Reading side chains at a thioredoxin interface

The surface this binder covers on a thioredoxin from Legionellales takes in acidic and aromatic residues on helices, valines and methionines on the neighboring strands, and several loops, including the C-terminal tail. The binder is a helical minibinder of 64 residues.

Target sequence: MLFLTESNFDEVVHSTECLLIEFSAAWCGPCKAYEQVLAACEKAFPNFTFAQIDIEEEFGLAEEFQVRSVPATMIIRNSVVVCMETGALTQSALTELLEQASLLDVSQLPR

Starting binder sequence: PFRHKRLARGAIRYLQEKYGLSDEEAEEFFDKAIEELEANGLDSIESIAIFVQLIIEYIKRLNQ

Predicted complex (target, then binder):
Amino acid sequence: MLFLTESNFDEVVHSTECLLIEFSAAWCGPCKAYEQVLAACEKAFPNFTFAQIDIEEEFGLAEEFQVRSVPATMIIRNSVVVCMETGALTQSALTELLEQASLLDVSQLPR
Amino acid sequence: PFRHKRLARGAIRYLQEKYGLSDEEAEEFFDKAIEELEANGLDSIESIAIFVQLIIEYIKRLNQ
Repeated sequence: MLFLTESNFDEVVHSTECLLIEFSAAWCGPCKAYEQVLAACEKAFPNFTFAQIDIEEEFGLAEEFQVRSVPATMIIRNSVVVCMETGALTQSALTELLEQASLLDVSQLPR
Repeated sequence: PFRHKRLARGAIRYLQEKYGLSDEEAEEFFDKAIEELEANGLDSIESIAIFVQLIIEYIKRLNQ
């Protein structure tokens, strides 16, 4: 899993067609269990880049996206946020979101 | 001011590649779309979808 920081965020987001970001923290027990779900989905969706932001080390990124609790999941297609969820998702729920996100054309989203 | 210009920069880069915009066109369209979002008080992360739609409209008018 890739770590995003202020220094690499723009490059990764701008160059990545399918991106999932977990917001996490070292003190977050539920984040550790959720990362097993993320690992399983990463294997199932090799076209997605899975990344993590540590909200304690990357305060500016956490503030920009208004992340108030962890874990949180943000799915980005071509720099457009298409999903933002708080809490640990089940593997089936996350799989469904990734399937739906894989099908999106962000140049054709409804108004 | 619009809070998510970093995402908007990525979105315009994607659209520039997809539709063949020059760097000058991309910058002009970026500035115009951001001004429109700010004028309408649209500053949420969901407004990136609106940003994309504005860029698409500008591209369509460019090709007319």

All structures and binding effects described here come from computation and still await testing at the bench. Each variant is compared with the parent sequence, meaning the best design up to that point.

What does R6V, in the binder's first helix, do? The variant is expected to be a much weaker binder. The arginine forms salt bridges with target E6, D10 and E64, rests against target F9 and has a backbone hydrogen bond with target H14. With valine, the binder cannot be placed reliably, probably because a short, neutral side chain offers this acidic cluster nothing.

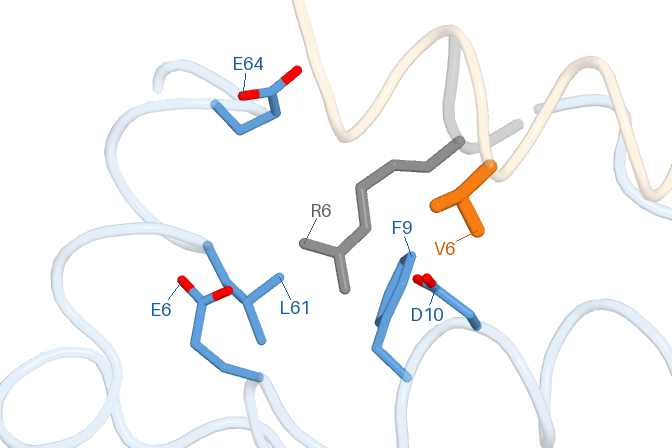
R6V is shown with the old side chain in gray, the new one in orange, and target E6, F9, D10, L61 and E64 in blue. These views use one predicted model apiece and draw its polar contacts as dashes; a bond that most other predictions lack is treated as absent in the text.

How does I45F, in the third helix, fare? It is far superior by the score and becomes the parent sequence. Isoleucine lies against target F65 and V81, and phenylalanine keeps both while reaching M84, so the ring seems to cover more of this hydrophobic patch. Elsewhere, binder H4 gains a hydrogen bond to target E64, while binder R3, Y14 and K18 lose contacts with target Q66, V106 and D105, respectively.

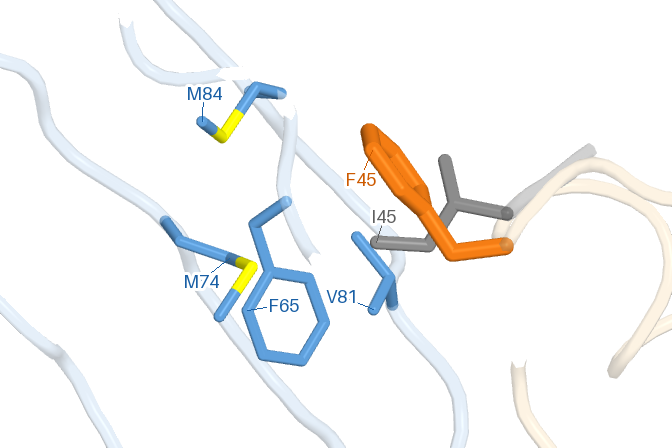
I45F is shown with target F65, M74, V81 and M84.

What follows from K60E, a charge reversal late in the third helix? The calculation favors it, and it is carried forward with I45F. Neither lysine nor glutamate touches the target consistently here, so the contacts do not explain the gain.

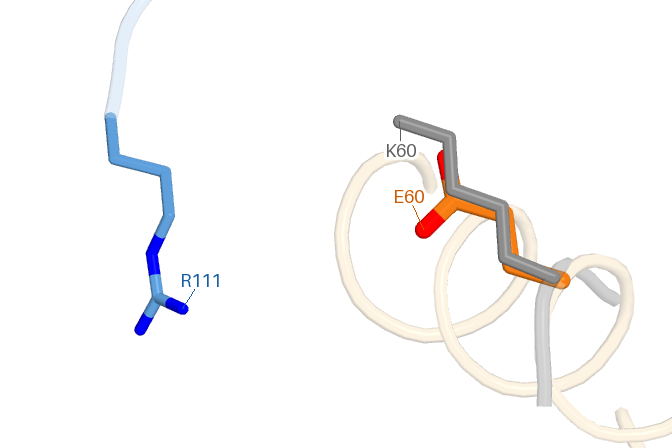
K60E is shown with target R111.

What happens with G10F in the first helix? This variant is strongly disfavored by the calculation. Glycine has a backbone hydrogen bond with target H14, and phenylalanine leaves no dependable model of the complex. A large ring may be hard to accommodate with the rest of the binder as it stands.

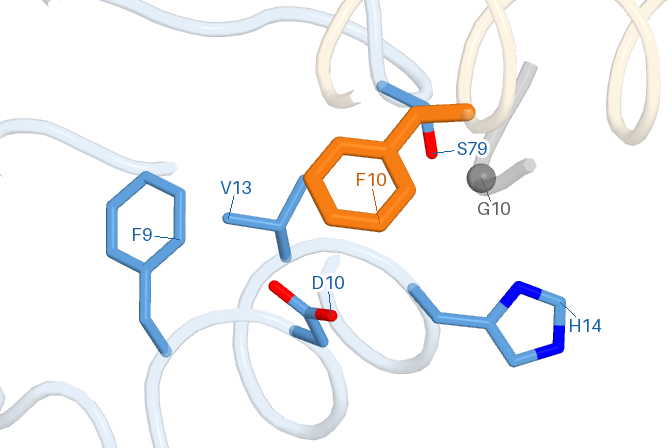
G10F appears with target F9, D10, V13, H14 and S79.

And H4F, in the binder's opening loop? A much weaker binder is expected. Histidine leans against target E64 and hydrogen-bonds to it, whereas the variant has no clear bound position. Phenylalanine's side chain cannot make that bond, a loss this parent sequence may be unable to absorb.

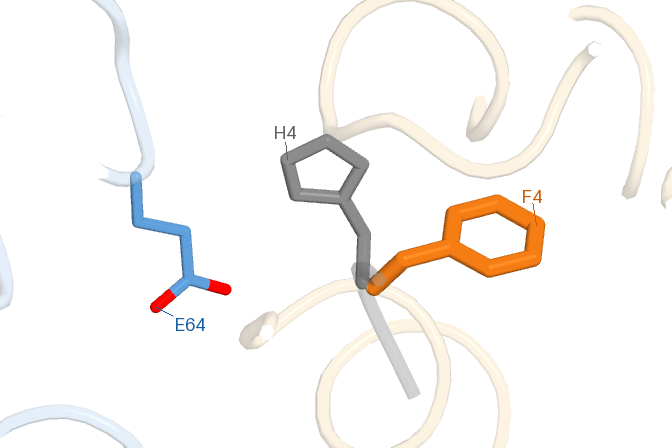
H4F is shown with target E64.

Can methionine stand in for arginine through R6M? The result is far inferior by the score, and the binder's placement becomes uncertain. Methionine is long and flexible but cannot form the salt bridges with target E6, D10 and E64, which suggests that reach without charge is insufficient.

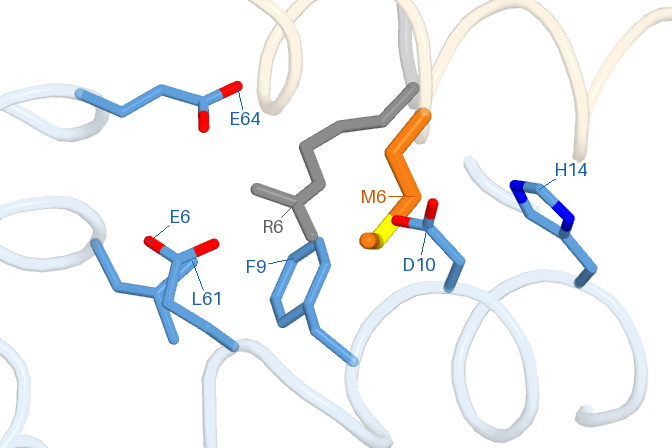
R6M is overlaid on the parent's pose, with target E6, D10 and E64 among the residues drawn.

What does F45D do to the third helix's part of the interface? The calculation heavily disfavors it. Aspartate still meets target F65 and V81, as phenylalanine does, but holding a charge against nonpolar side chains probably costs it favorable contact with water. Binder H4 gains contact with target F65 and binder K18 a salt bridge with target D105, without making up the difference.

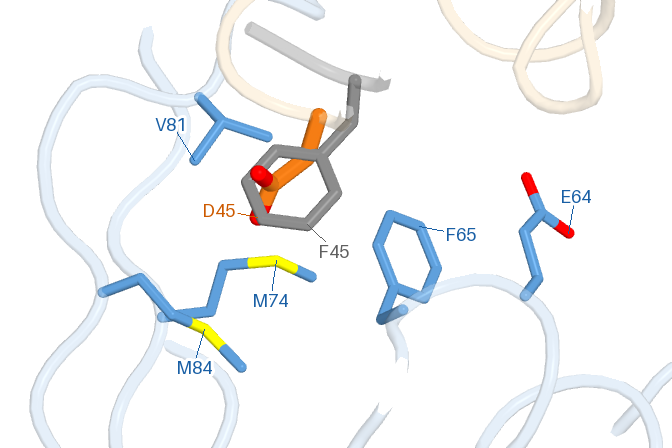
F45D is shown with target E64, F65, M74, V81 and M84.

How do the changes R13W/Y14F/L15F/I56R work together? They are expected to give a much weaker binder. In the parent's first helix, Y14 rests on target N78 and V106, while R13 and L15 graze target H14 and S107, respectively. Binder I56, in the third helix, also grazes S107. The variant yields no trustworthy complex, and the damage cannot be assigned to any one change.

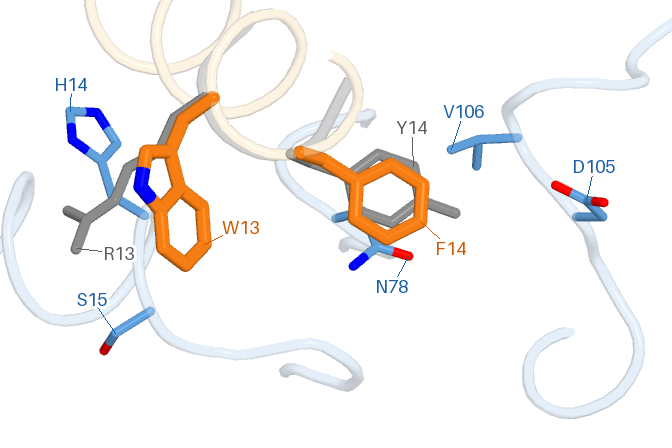
Y14F and R13W are overlaid on the parent's pose with target H14, S15, N78, D105 and V106.

What about R9W/R13W/F45R/E57R, which puts tryptophans in the first helix and arginines in the third? By the score, it is far inferior. Binder W13 makes fuller contact with target H14, while W9 only brushes it, as before. Binder R45 lies along target F65, V81 and M84 and hydrogen-bonds to the F65 backbone. However, binder position 57 loses its salt bridge with target R111, and binder Q53 its hydrogen bond to the target P110 backbone. These losses and a charge on the hydrophobic patch are plausible causes, though none is isolated.

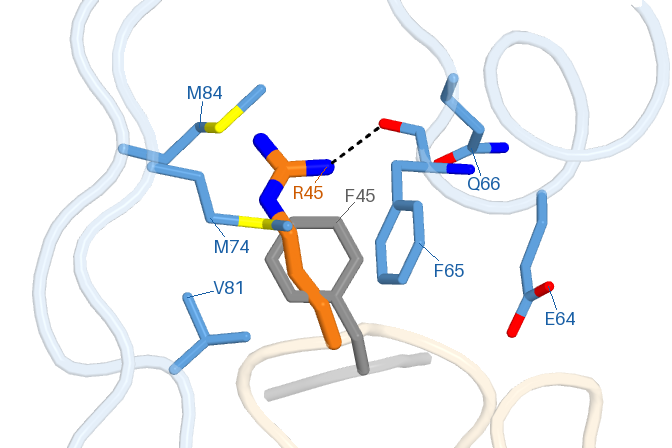
F45R appears with target E64, F65, Q66, M74, V81 and M84.

Where does Q53F, in the third helix, leave the design? It is expected to be a weaker binder. Glutamine's hydrogen bond to the backbone of target P110 gives way to a ring resting against target R111, and binder K18 gains a salt bridge with target D105. The backbone bond appears to be the more useful hold on the tail.

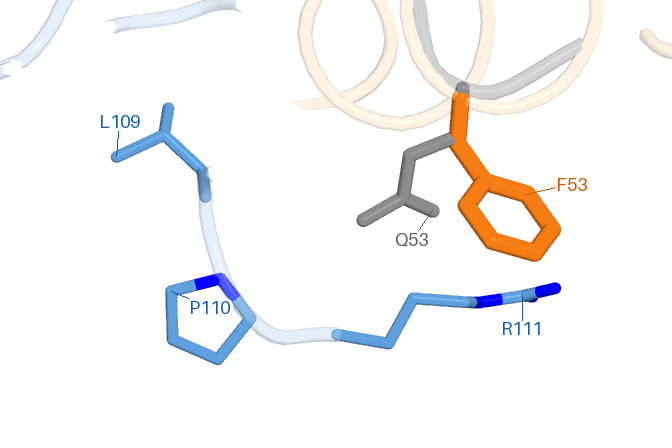
Q53F is shown with target L109, P110 and R111.

What is the effect of Y19Q in the first helix? The calculation strongly disfavors it. Tyrosine makes only glancing contact with target S107, yet glutamine leaves the complex poorly defined. So small a contact does not explain the result, and the ring may instead support the binder's own fold.

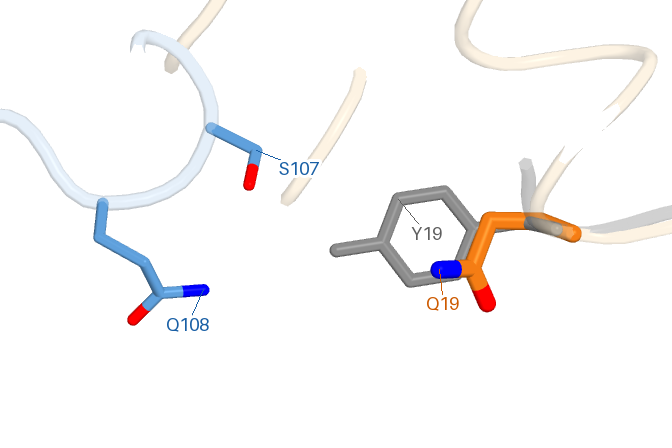
Y19Q is overlaid on the parent's pose with target S107 and Q108.

Does a polar side chain serve at position 6, as in R6Q? This variant is far inferior by the score and has no reliable bound arrangement. Glutamine can donate hydrogen bonds but cannot replace the salt bridges to target E6, D10 and E64. Taken together, valine, methionine and glutamine point to positive charge as the likely requirement.

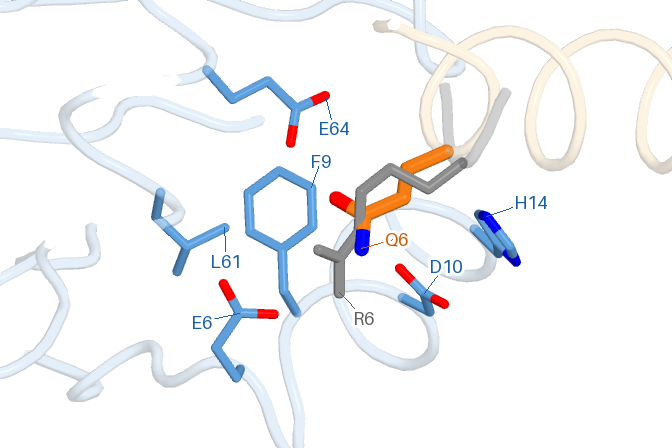
R6Q is overlaid on the parent's pose with target residues including E6, D10 and E64.

One residue along the helix, how does L7F fare? It is expected to be a far weaker binder. Leucine sits against target F65, and with phenylalanine the model no longer settles on a placement. Both side chains are hydrophobic, so the likely difficulty is the ring's size or flat shape.

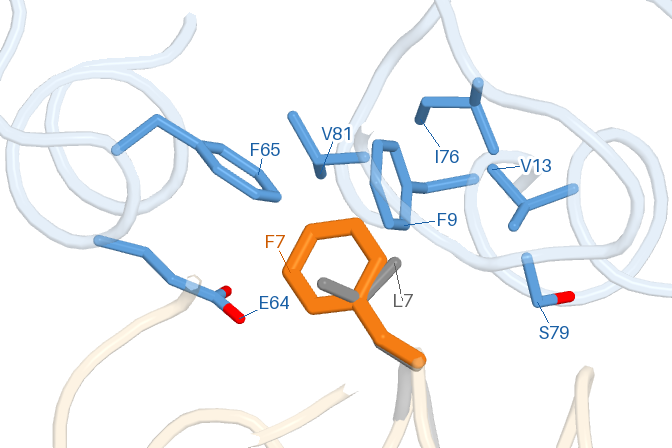
L7F is overlaid on the parent's pose with target residues including F9, V13, F65 and V81.

What comes of combining H4F/G10F/A33G/A49L? The calculation favors this variant, and all four changes enter the parent sequence. Binder F4 trades the histidine's bond to target E64 for contact with target F65 and Q66. Binder F10 nestles among target F9, D10, V13, H14 and S79, a surface glycine has no side chain to cover. In the third helix, L49 rests on target L109, which alanine only skims, while position 33 in the second helix has no lasting contact before or after. Binder R13 now hydrogen-bonds to target H14, and binder R6 keeps its salt bridges but gives up some other contacts.

H4F and G10F are each strongly disfavored alone, so their effects evidently depend on the surrounding sequence. The combination may let the binder sit a little differently, although which change permits this is unresolved.

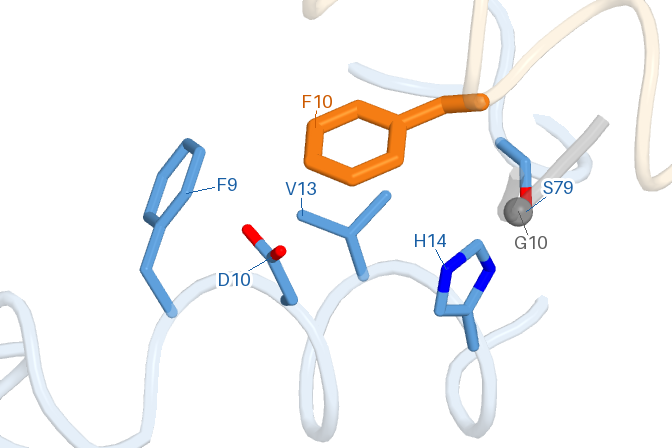
G10F is shown among target F9, D10, V13, H14 and S79.

How does F4Y/F45I/I48V/F51Y, a set of mild-looking changes in the loop and third helix, compare? It is far inferior by the score. Binder Y4 keeps target F65 and Q66, while I45 keeps target V81 and M84 but loses F65 and M74. Binder V48 meets target V81, which isoleucine only grazes, and position 51 still makes no consistent contact. These modest shifts do not reveal which change is responsible.

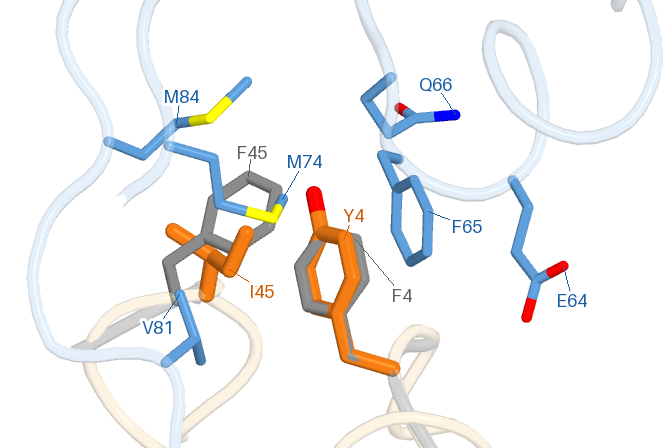
F45I and F4Y appear with target E64, F65, Q66, M74, V81 and M84.

And F4Y/A11H/K18Y/L49R? A much weaker binder is expected, with no convincing placement on the target. In the parent, F4 contacts target F65 and Q66, A11 skims target S79 and V80, K18 meets target S107, and L49 lies on target L109. Crowding at binder position 11 or charge at 49 could contribute. F4Y is shared with the previous variant but is never tested alone.

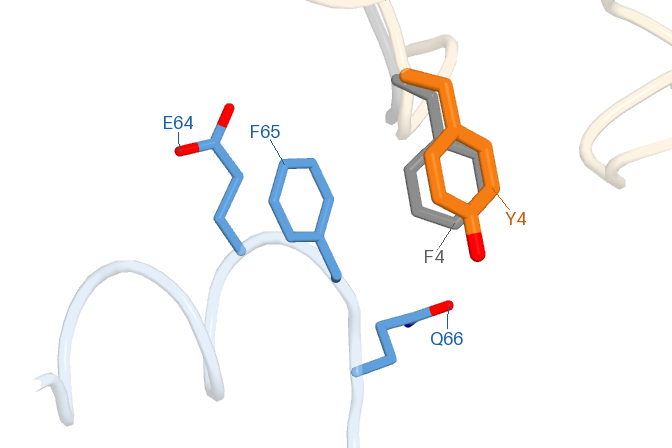
F4Y is overlaid on the parent's pose with target E64, F65 and Q66.

What does F45I do by itself? It is about level by the score, and the parent sequence keeps F45. Isoleucine holds target V81 and M84 and loses F65 and M74, while binder L49 picks up target V82. The ring's earlier advantage has faded, perhaps because binder F4 now also covers target F65. F45I alone therefore does not account for the drop with F4Y/F45I/I48V/F51Y.

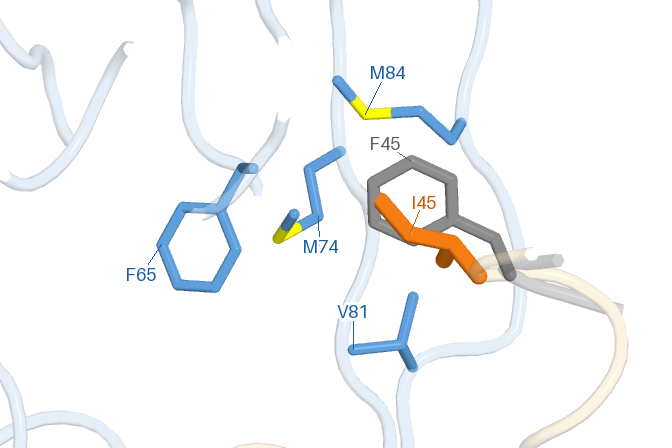
F45I is shown with target F65, M74, V81 and M84.

What happens when V52A shortens a side chain in the third helix? The calculation disfavors it. Valine spans target V80 and L109, whereas alanine reaches only V80. Binder Y14, L49 and Q53 also lose contacts with target V106, L109 and P110, respectively, although binder Y19 and I56 gain others along the tail. Valine probably helps seat the tail beside the strand.

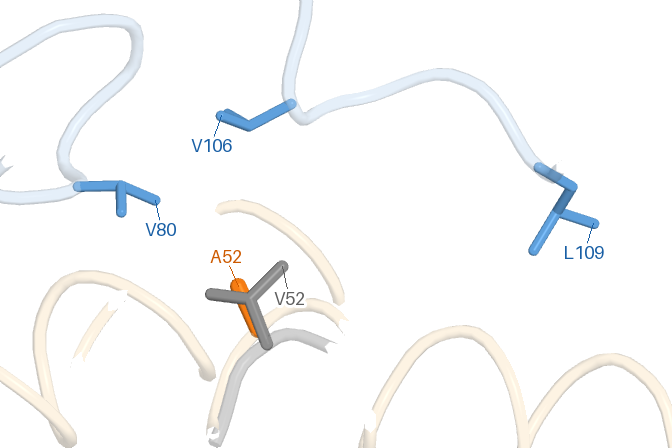
V52A appears with target V80, V106 and L109.

What does restoring glycine with F10G do? The variant is expected to be a much weaker binder. Without the ring that contacts target F9, D10, V13, H14 and S79, no dependable complex emerges. This single change shows that the parent sequence relies on F10 in the model, even though an earlier parent does not tolerate it.

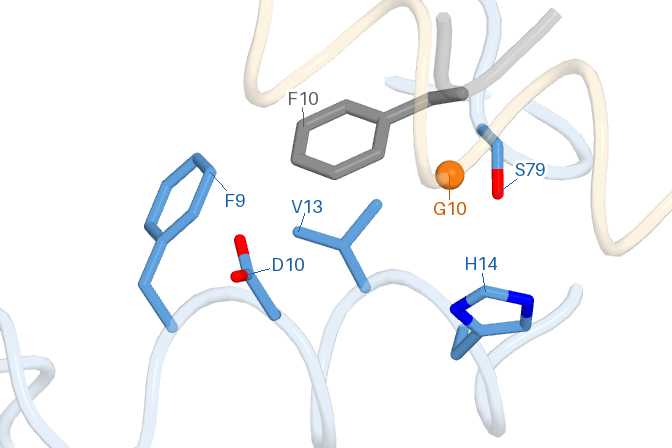
F10G is shown with target F9, D10, V13, H14 and S79.

The best design overall carries H4F/G10F/A33G/I45F/A49L/K60E. It is far superior to the starting binder by the score, and its interface is predicted with confidence.

Final binder sequence: PFRFKRLARFAIRYLQEKYGLSDEEAEEFFDKGIEELEANGLDSFESILIFVQLIIEYIERLNQ

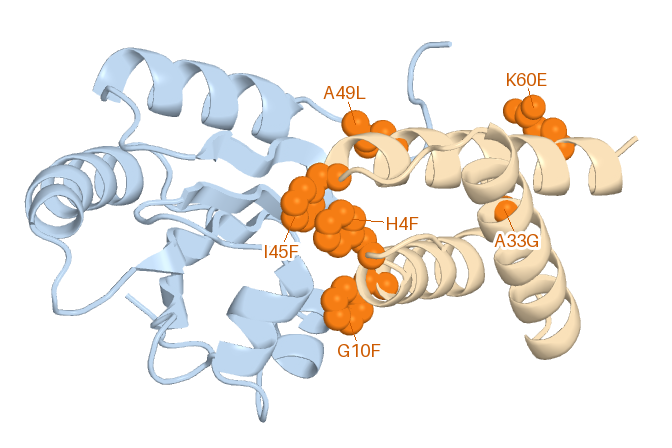
The whole final complex shows the target in pale blue and the binder in pale orange, with side chains that differ from the start as orange spheres.

For this target, the predictions favor a charged anchor beside well-fitted hydrophobic contacts. Binder position 6 calls for arginine facing target E6, D10 and E64. Position 45 calls for a hydrophobic side chain on the patch around target V81 and M84, with phenylalanine and isoleucine about equal in the final setting, and position 7 suits leucine against target F65. Phenylalanine at binder position 10 covers the surface around target V13 and H14, but it and F4 are favored only in the combination that includes G33 and L49. Along the target's tail, the favored design places L49 and V52 against target L109 and bonds Q53 to the target P110 backbone. Binder Y19 and E60 are also preferred, for reasons the contacts leave open.

The predictions argue against neutral replacements for binder R6, aspartate and possibly any charge at 45, phenylalanine at 7 or 53, alanine at 52, and removing F10 once the interface has formed around it. They also favor reassessing a change whenever the rest of the sequence shifts, since the same side chain can be a burden in one parent and a mainstay in another.